Mutations in a minibinder against a flavodoxin domain-containing protein

An aspartate on a helix, next to an exposed strand edge, marks the binding site on this flavodoxin domain-containing protein from Tetragenococcus halophilus. The starting design, an 87-residue minibinder, pairs a strand with that edge and lays its first helix against the neighbouring helix and loops. All structures and outcomes here come from a structural model, so they are plausible predictions that no experiment has checked.

Target sequence: MNILIIYTSKHGFTQECADYLATNIPHKTVVVDLDITYETSFDEYDWIIIGSPIYMGDTRKKVRTYCQENLAELLQQKVALFISCAISTQVDEYFKKGFPPQLYKNAKVSLNFGGELRRNQLNLYERKLTDMVLKKQAEPQGLLYENMEQLIELIGS

Starting binder: MRRLTAAEVFDDFLGELRKLANYAAAFANGALPPEALLSDGVRVGRYEYDPDAPPLTPEDRRRFRRFARRRLRRIRRDFRRDLRRAR

Each mutant is made from the best design so far and compared with it. Mutated residues always belong to the binder.

The first mutant has threonine in place of Ala7, glutamine in place of Glu8 and asparagine in place of Lys19. Predicted binding is far weaker, with no reliable pose. Of these positions, only Lys19 steadily engages the target, lying along its Ser9 to Gly12 loop and forming a salt bridge with its Asp35. Asparagine is short and uncharged, a possible cause that is not tested alone.

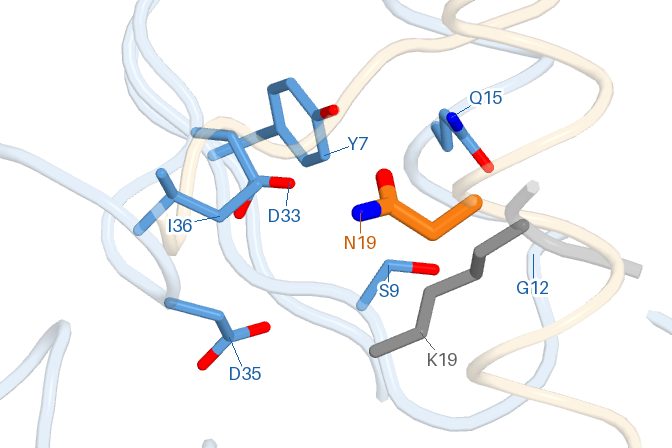
Asparagine in place of Lys19, overlaid on the earlier pose near target Ser9, Gln15 and Asp35, with the old side chain gray, the new one orange and target residues blue. Throughout, dashed lines are the polar contacts of just the one model drawn; the text counts only contacts that most of the models share.

With phenylalanine in place of Tyr23, alanine in place of Val42 and tryptophan in place of Tyr49, the modelled interaction gets much weaker and the binder's position becomes uncertain. Tyr23 hydrogen-bonds to target Asp33, and Tyr49 to target Asp19, while Val42 has no steady contact. Neither new ring has a hydroxyl, and tryptophan may also crowd target Ala22, Thr23 and Val31.

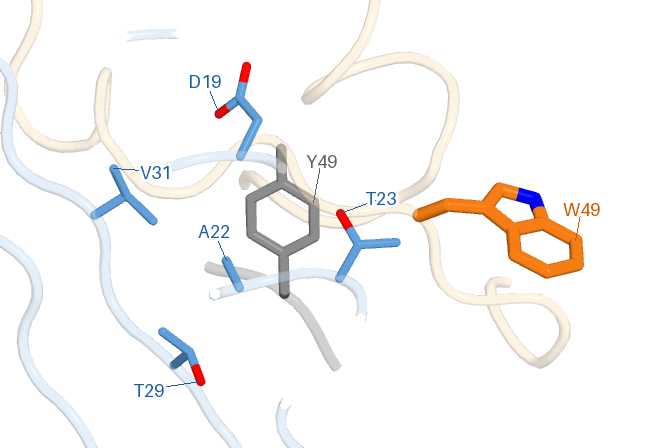
Tryptophan in place of Tyr49, overlaid on the earlier pose near target Asp19, Ala22, Thr23 and Val31.

Glutamate in place of Asp12, isoleucine in place of Val42 and leucine in place of Arg46 make predicted binding far weaker. No dependable complex emerges. Asp12 pairs with target Lys10, and glutamate keeps that charge. Leucine, however, cannot reproduce the salt bridge from Arg46 to target Glu39 or its hydrogen bond to target Tyr45, making it the likeliest suspect.

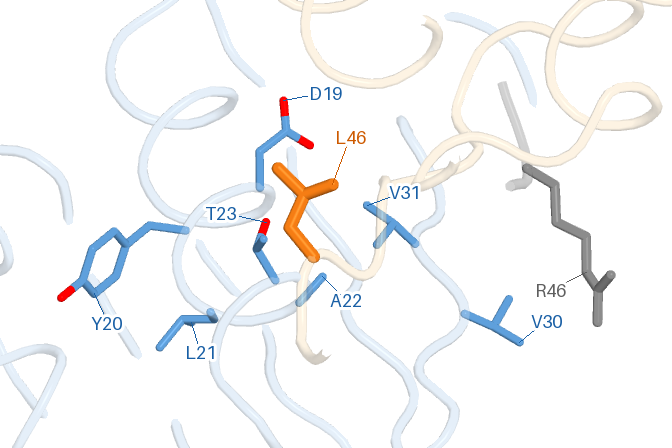
Leucine in place of Arg46, overlaid on the earlier pose, with target Asp19, Val30 and Val31 among the residues drawn.

Another mutant combines threonine in place of Glu8, leucine in place of Tyr23 and glutamine in place of Tyr47. The modelled interaction gets far weaker, and docking is unresolved. Tyr47 rests on target Val31 and hydrogen-bonds to target Asp19, which glutamine may be too short to reach. Leucine also gives up the bond to target Asp33, so the causes cannot be separated.

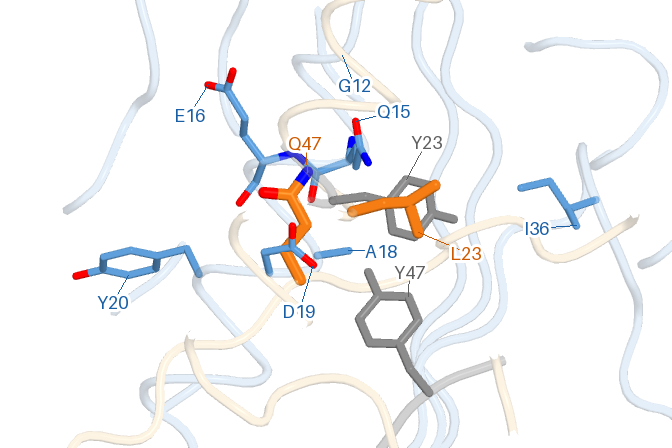
Glutamine in place of Tyr47 and leucine in place of Tyr23, overlaid on the earlier pose near target Gln15, Asp19 and Ile36.

Phenylalanine in place of Asn22, on its own, leaves predicted binding much weaker, without a trustworthy pose. This small amide on the binder's first helix hydrogen-bonds to the backbone of target Gly12 and to target Gln15 and Glu16. A bulky ring probably fits this close, polar spot poorly and leaves those partners unsatisfied.

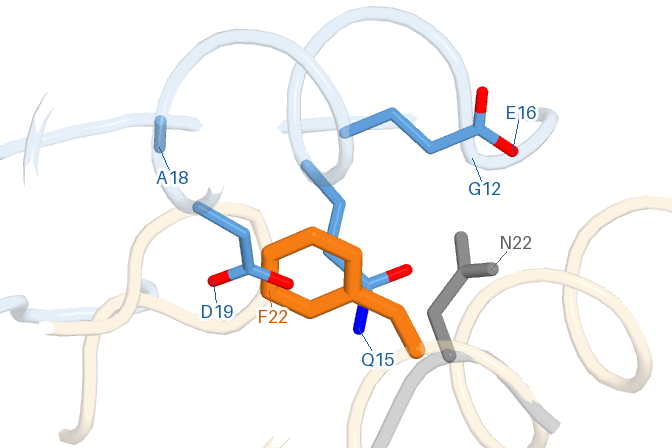
Phenylalanine in place of Asn22, overlaid on the earlier pose near target Gly12, Gln15 and Glu16.

With leucine in place of Tyr47, the modelled interaction gets far weaker and no clear binding mode remains. Leucine could in principle keep the backbone pairing and hydrophobic contact with target Val31, but it offers target Asp19 no hydrogen bond. The position therefore seems to need more than a nonpolar surface.

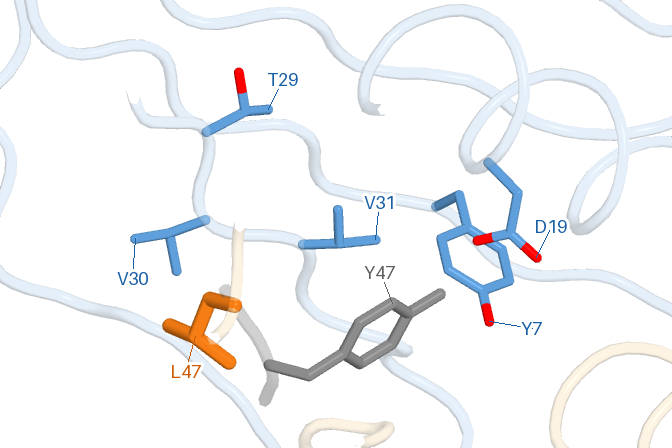
Leucine in place of Tyr47, overlaid on the earlier pose near target Tyr7, Asp19 and Val31.

Leucine in place of Arg46, phenylalanine in place of Glu48 and arginine in place of Asp50 give far weaker predicted binding. The model cannot place this mutant reliably. Glu48 only grazes the target strand, but Arg46 and Asp50 form salt bridges with target Glu39 and Lys28, respectively. Both pairings become impossible, and the new arginine may repel the lysine.

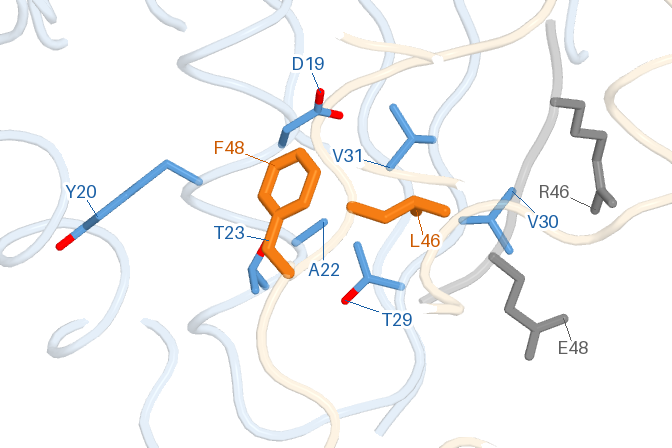
Leucine in place of Arg46 and phenylalanine in place of Glu48, overlaid on the earlier pose near target Thr29, Val30 and Val31.

For leucine in place of Arg18, arginine in place of Lys19 and glutamine in place of Asp50, predicted binding is weaker and the pose uncertain. Arg18 lies against target Phe13 and pairs with target Glu16 and Glu116. Leucine removes that charge, glutamine removes the one facing target Lys28, and arginine brings a broader tip to the loop that holds Lys19. Any of these could contribute.

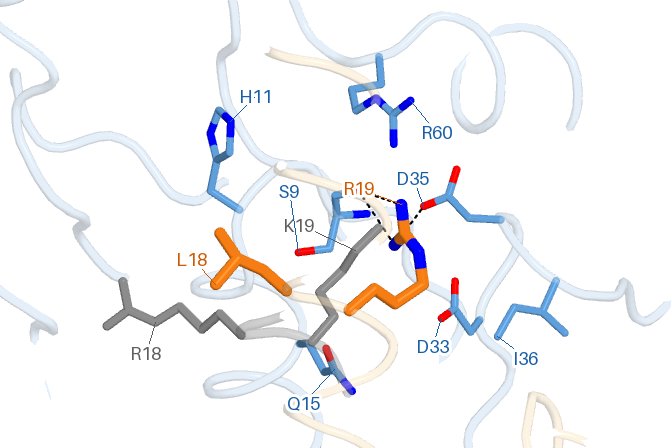
Arginine in place of Lys19 and leucine in place of Arg18, with target Ser9, His11, Gln15 and Asp35.

With arginine in place of Tyr47, the modelled interaction gets stronger. The backbone pairing and packing with target Val31 persist, while the hydrogen bond to target Asp19 becomes a salt bridge. Arginine also rests against target Tyr7 and hydrogen-bonds to it. Its long stem and charged tip appear to supply both the packing and the polar reach that leucine cannot combine. Although binder Lys19 loses its salt bridge with target Asp35, this mutant becomes the best design so far.

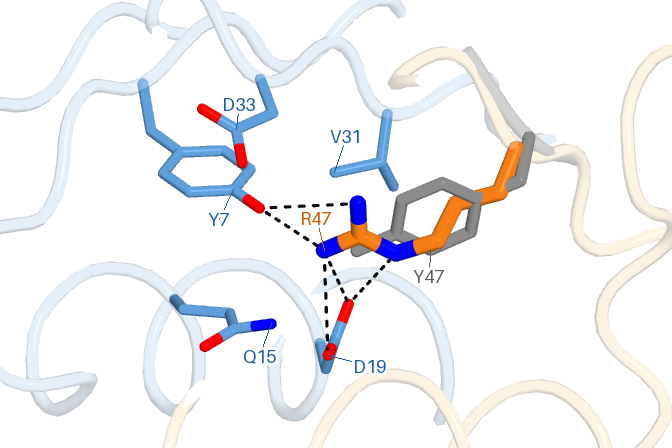
Arginine in place of Tyr47, with target Tyr7, Asp19 and Val31.

Leucine in place of Ala25 makes predicted binding far weaker, leaving no credible pose. Ala25 has no steady target contact, so the contacts do not explain this. A larger side chain might disturb packing around the binder's first helix.

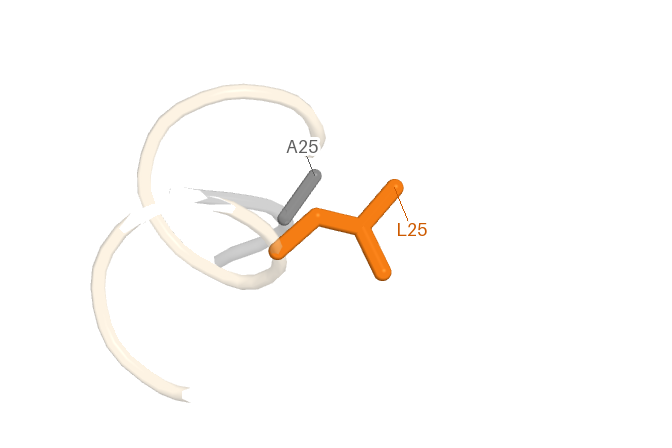
Leucine in place of Ala25, overlaid on the earlier pose, with no target residue near enough to draw.

The modelled interaction of a mutant with glutamine in place of Asp11, threonine in place of Val44 and tyrosine in place of Asp50 gets weaker. Position 11 trades its salt bridge with target Arg118 for a hydrogen bond to the backbone of target Gln121, and binder Asn22 loses touch with target Glu16. Position 44 still has no steady contact. Tyr50 now leans on target Lys28, and binder Pro51 on target His27, but this packing apparently fails to offset the polar losses.

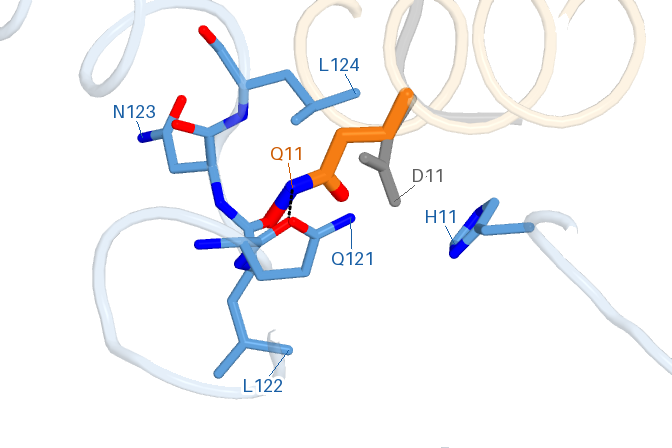
Glutamine in place of Asp11 near target His11 and Gln121, with the old binder overlaid on the new pose.

Glutamine in place of Asn22, phenylalanine in place of Tyr23 and leucine in place of Arg47 yield much weaker predicted binding and no settled pose. Leucine can form neither the salt bridge to target Asp19 nor the hydrogen bond to target Tyr7, which fits its earlier result at this position. The longer amide at 22 and the missing hydroxyl at 23 may add to the loss.

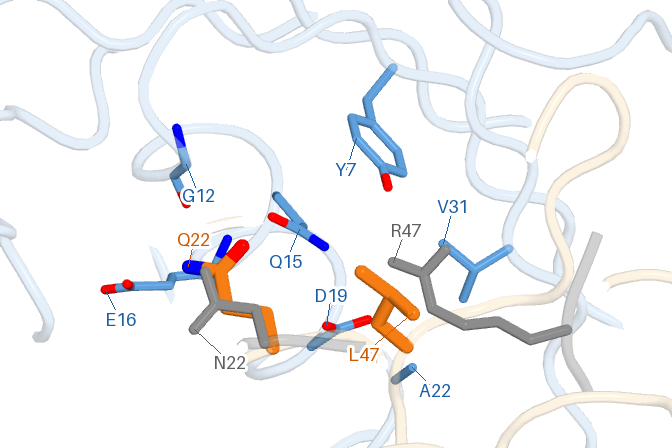
Leucine in place of Arg47 and glutamine in place of Asn22, overlaid on the earlier pose near target Tyr7, Gln15 and Asp19.

Given arginine in place of Asn29, serine in place of Glu35 and alanine in place of Gly41, predicted binding is stronger. None of the old residues has a steady target contact. Arg29 now brushes target Thr23 and Ala41 brushes target Ile36, while Ser35 stays clear and binder Asn22 loses its hydrogen bond to target Glu16. Such light contacts hardly explain the gain, and no mutation can be credited alone. All three are carried forward.

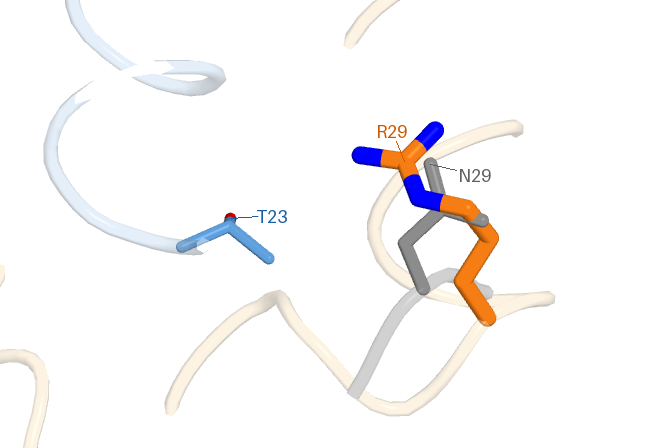
Arginine in place of Asn29 beside target Thr23, with the old binder overlaid on the new pose.

With proline in place of Arg29, the modelled interaction gets far weaker and the complex is no longer well defined. The faint contact with target Thr23 seems too little to account for this, since asparagine is tolerated without it. More probably, proline, which has no backbone amide hydrogen, distorts the binder's first helix.

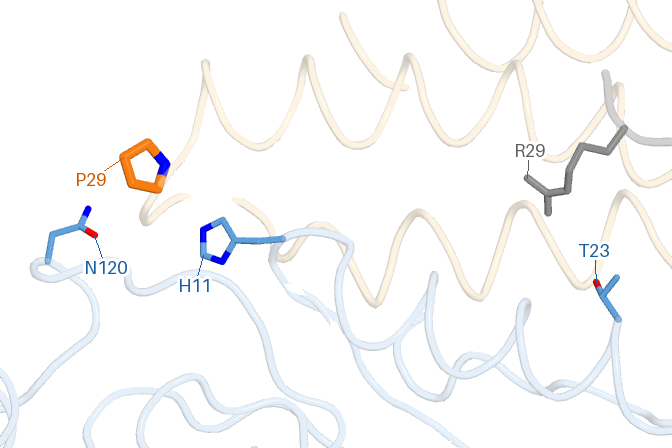
Proline in place of Arg29, overlaid on the earlier pose, with target His11, Thr23 and Asn120.

Predicted binding with valine in place of Ala31 is weaker. Neither residue makes steady target contact from this loop. Elsewhere, the hydrogen bond to target His11 passes from binder Asp11 to Asp12, binder Arg18 meets target Gly12, and binder Tyr23 bonds to target Tyr7. These shifts do not explain the decline.

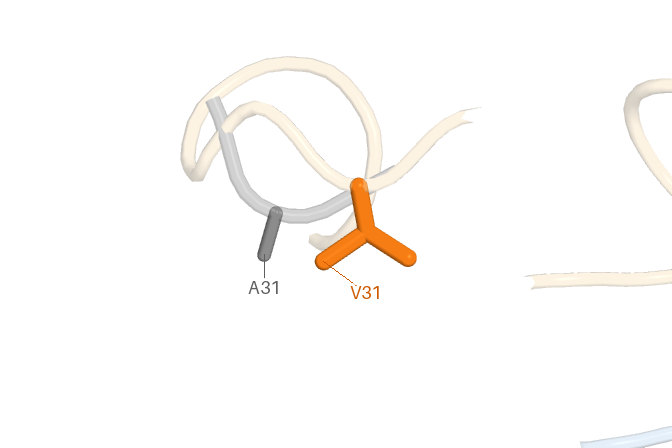
Valine in place of Ala31, with the old binder overlaid on the new pose and no target residue near enough to draw.

When the binder has alanine in place of Val9, asparagine in place of Gly30 and glycine in place of Val42, the modelled interaction gets stronger. None of the new residues steadily touches the target, and position 42 gives up a marginal contact with target Ile36. Binder Lys19 moves its hydrogen bond from the backbone of target Ser9 to that of Lys10, and binder Asp12 loses its salt bridge with that lysine. Binder Asp12 and Arg18 also gain the same contacts as with valine at 31, so these are unlikely to explain the benefit, which may be indirect. All three mutations are kept.

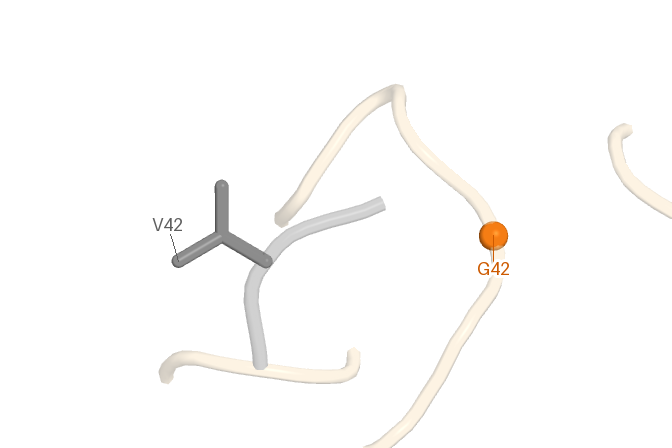
Glycine in place of Val42, with the old binder overlaid on the new pose and no target residue near enough to draw.

Leucine in place of Gly15, valine in place of Lys19 and tryptophan in place of Asp50 leave predicted binding far weaker, with no convincing pose. Gly15 skims target His11, where leucine may not fit. Valine cannot copy the hydrogen bond from Lys19 to the backbone of target Lys10, and tryptophan adds bulk against target Lys28. Their separate effects are unknown.

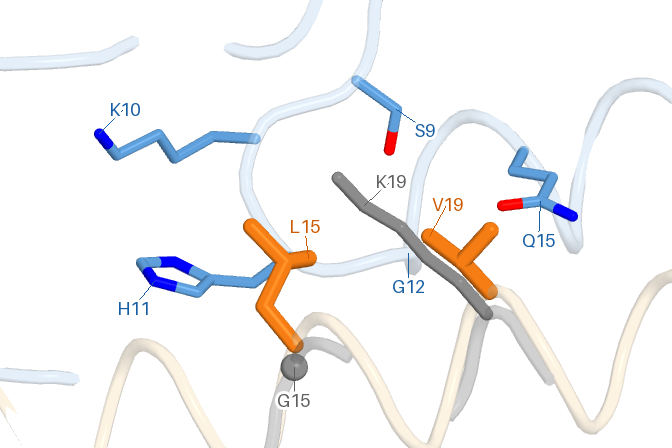
Valine in place of Lys19 and leucine in place of Gly15, overlaid on the earlier pose near target Lys10, His11 and Gln15.

The best design overall carries Ala9, Arg29, Asn30, Ser35, Ala41, Gly42 and Arg47. Its predicted binding is far stronger than that of the starting design, and its interface is modelled with confidence.

Final binder: MRRLTAAEAFDDFLGELRKLANYAAAFARNALPPSALLSDAGRVGRREYDPDAPPLTPEDRRRFRRFARRRLRRIRRDFRRDLRRAR

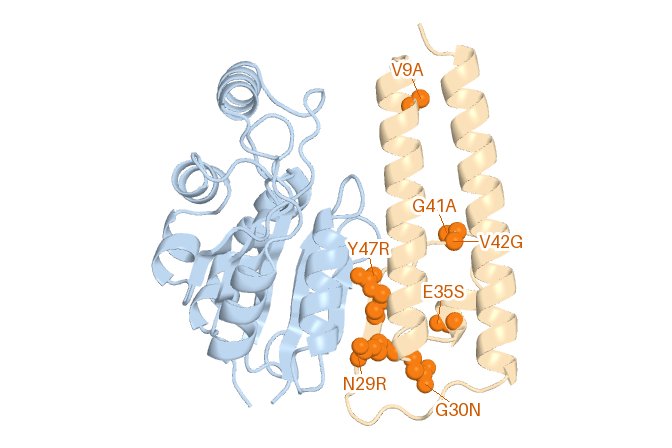
The whole final complex, with the target pale blue, the binder pale orange and side chains that differ from the start as orange spheres.

The predictions favor a binder whose backbone at positions 45, 47 and 49 pairs with target Asp33, Val31 and Thr29. The clearest side-chain preferences are a long, positive residue at 47, reaching target Asp19 and Tyr7, and a small polar one at 22, against target Gly12, Gln15 and Glu16.

Evidence from combined mutations, which is less certain, supports keeping binder Tyr49 on target Asp19 and binder Lys19 along the target's Lys10 to Gly12 loop. It also supports matched charges: binder Arg46 with target Glu39, binder Arg18 with target Glu16, and binder Asp11 with target Arg118. The predictions disfavor leucine at 47, phenylalanine at 22 and proline at 29, as well as leucine at 25 and valine at 31, even though those two alanine positions make no steady contact with the target.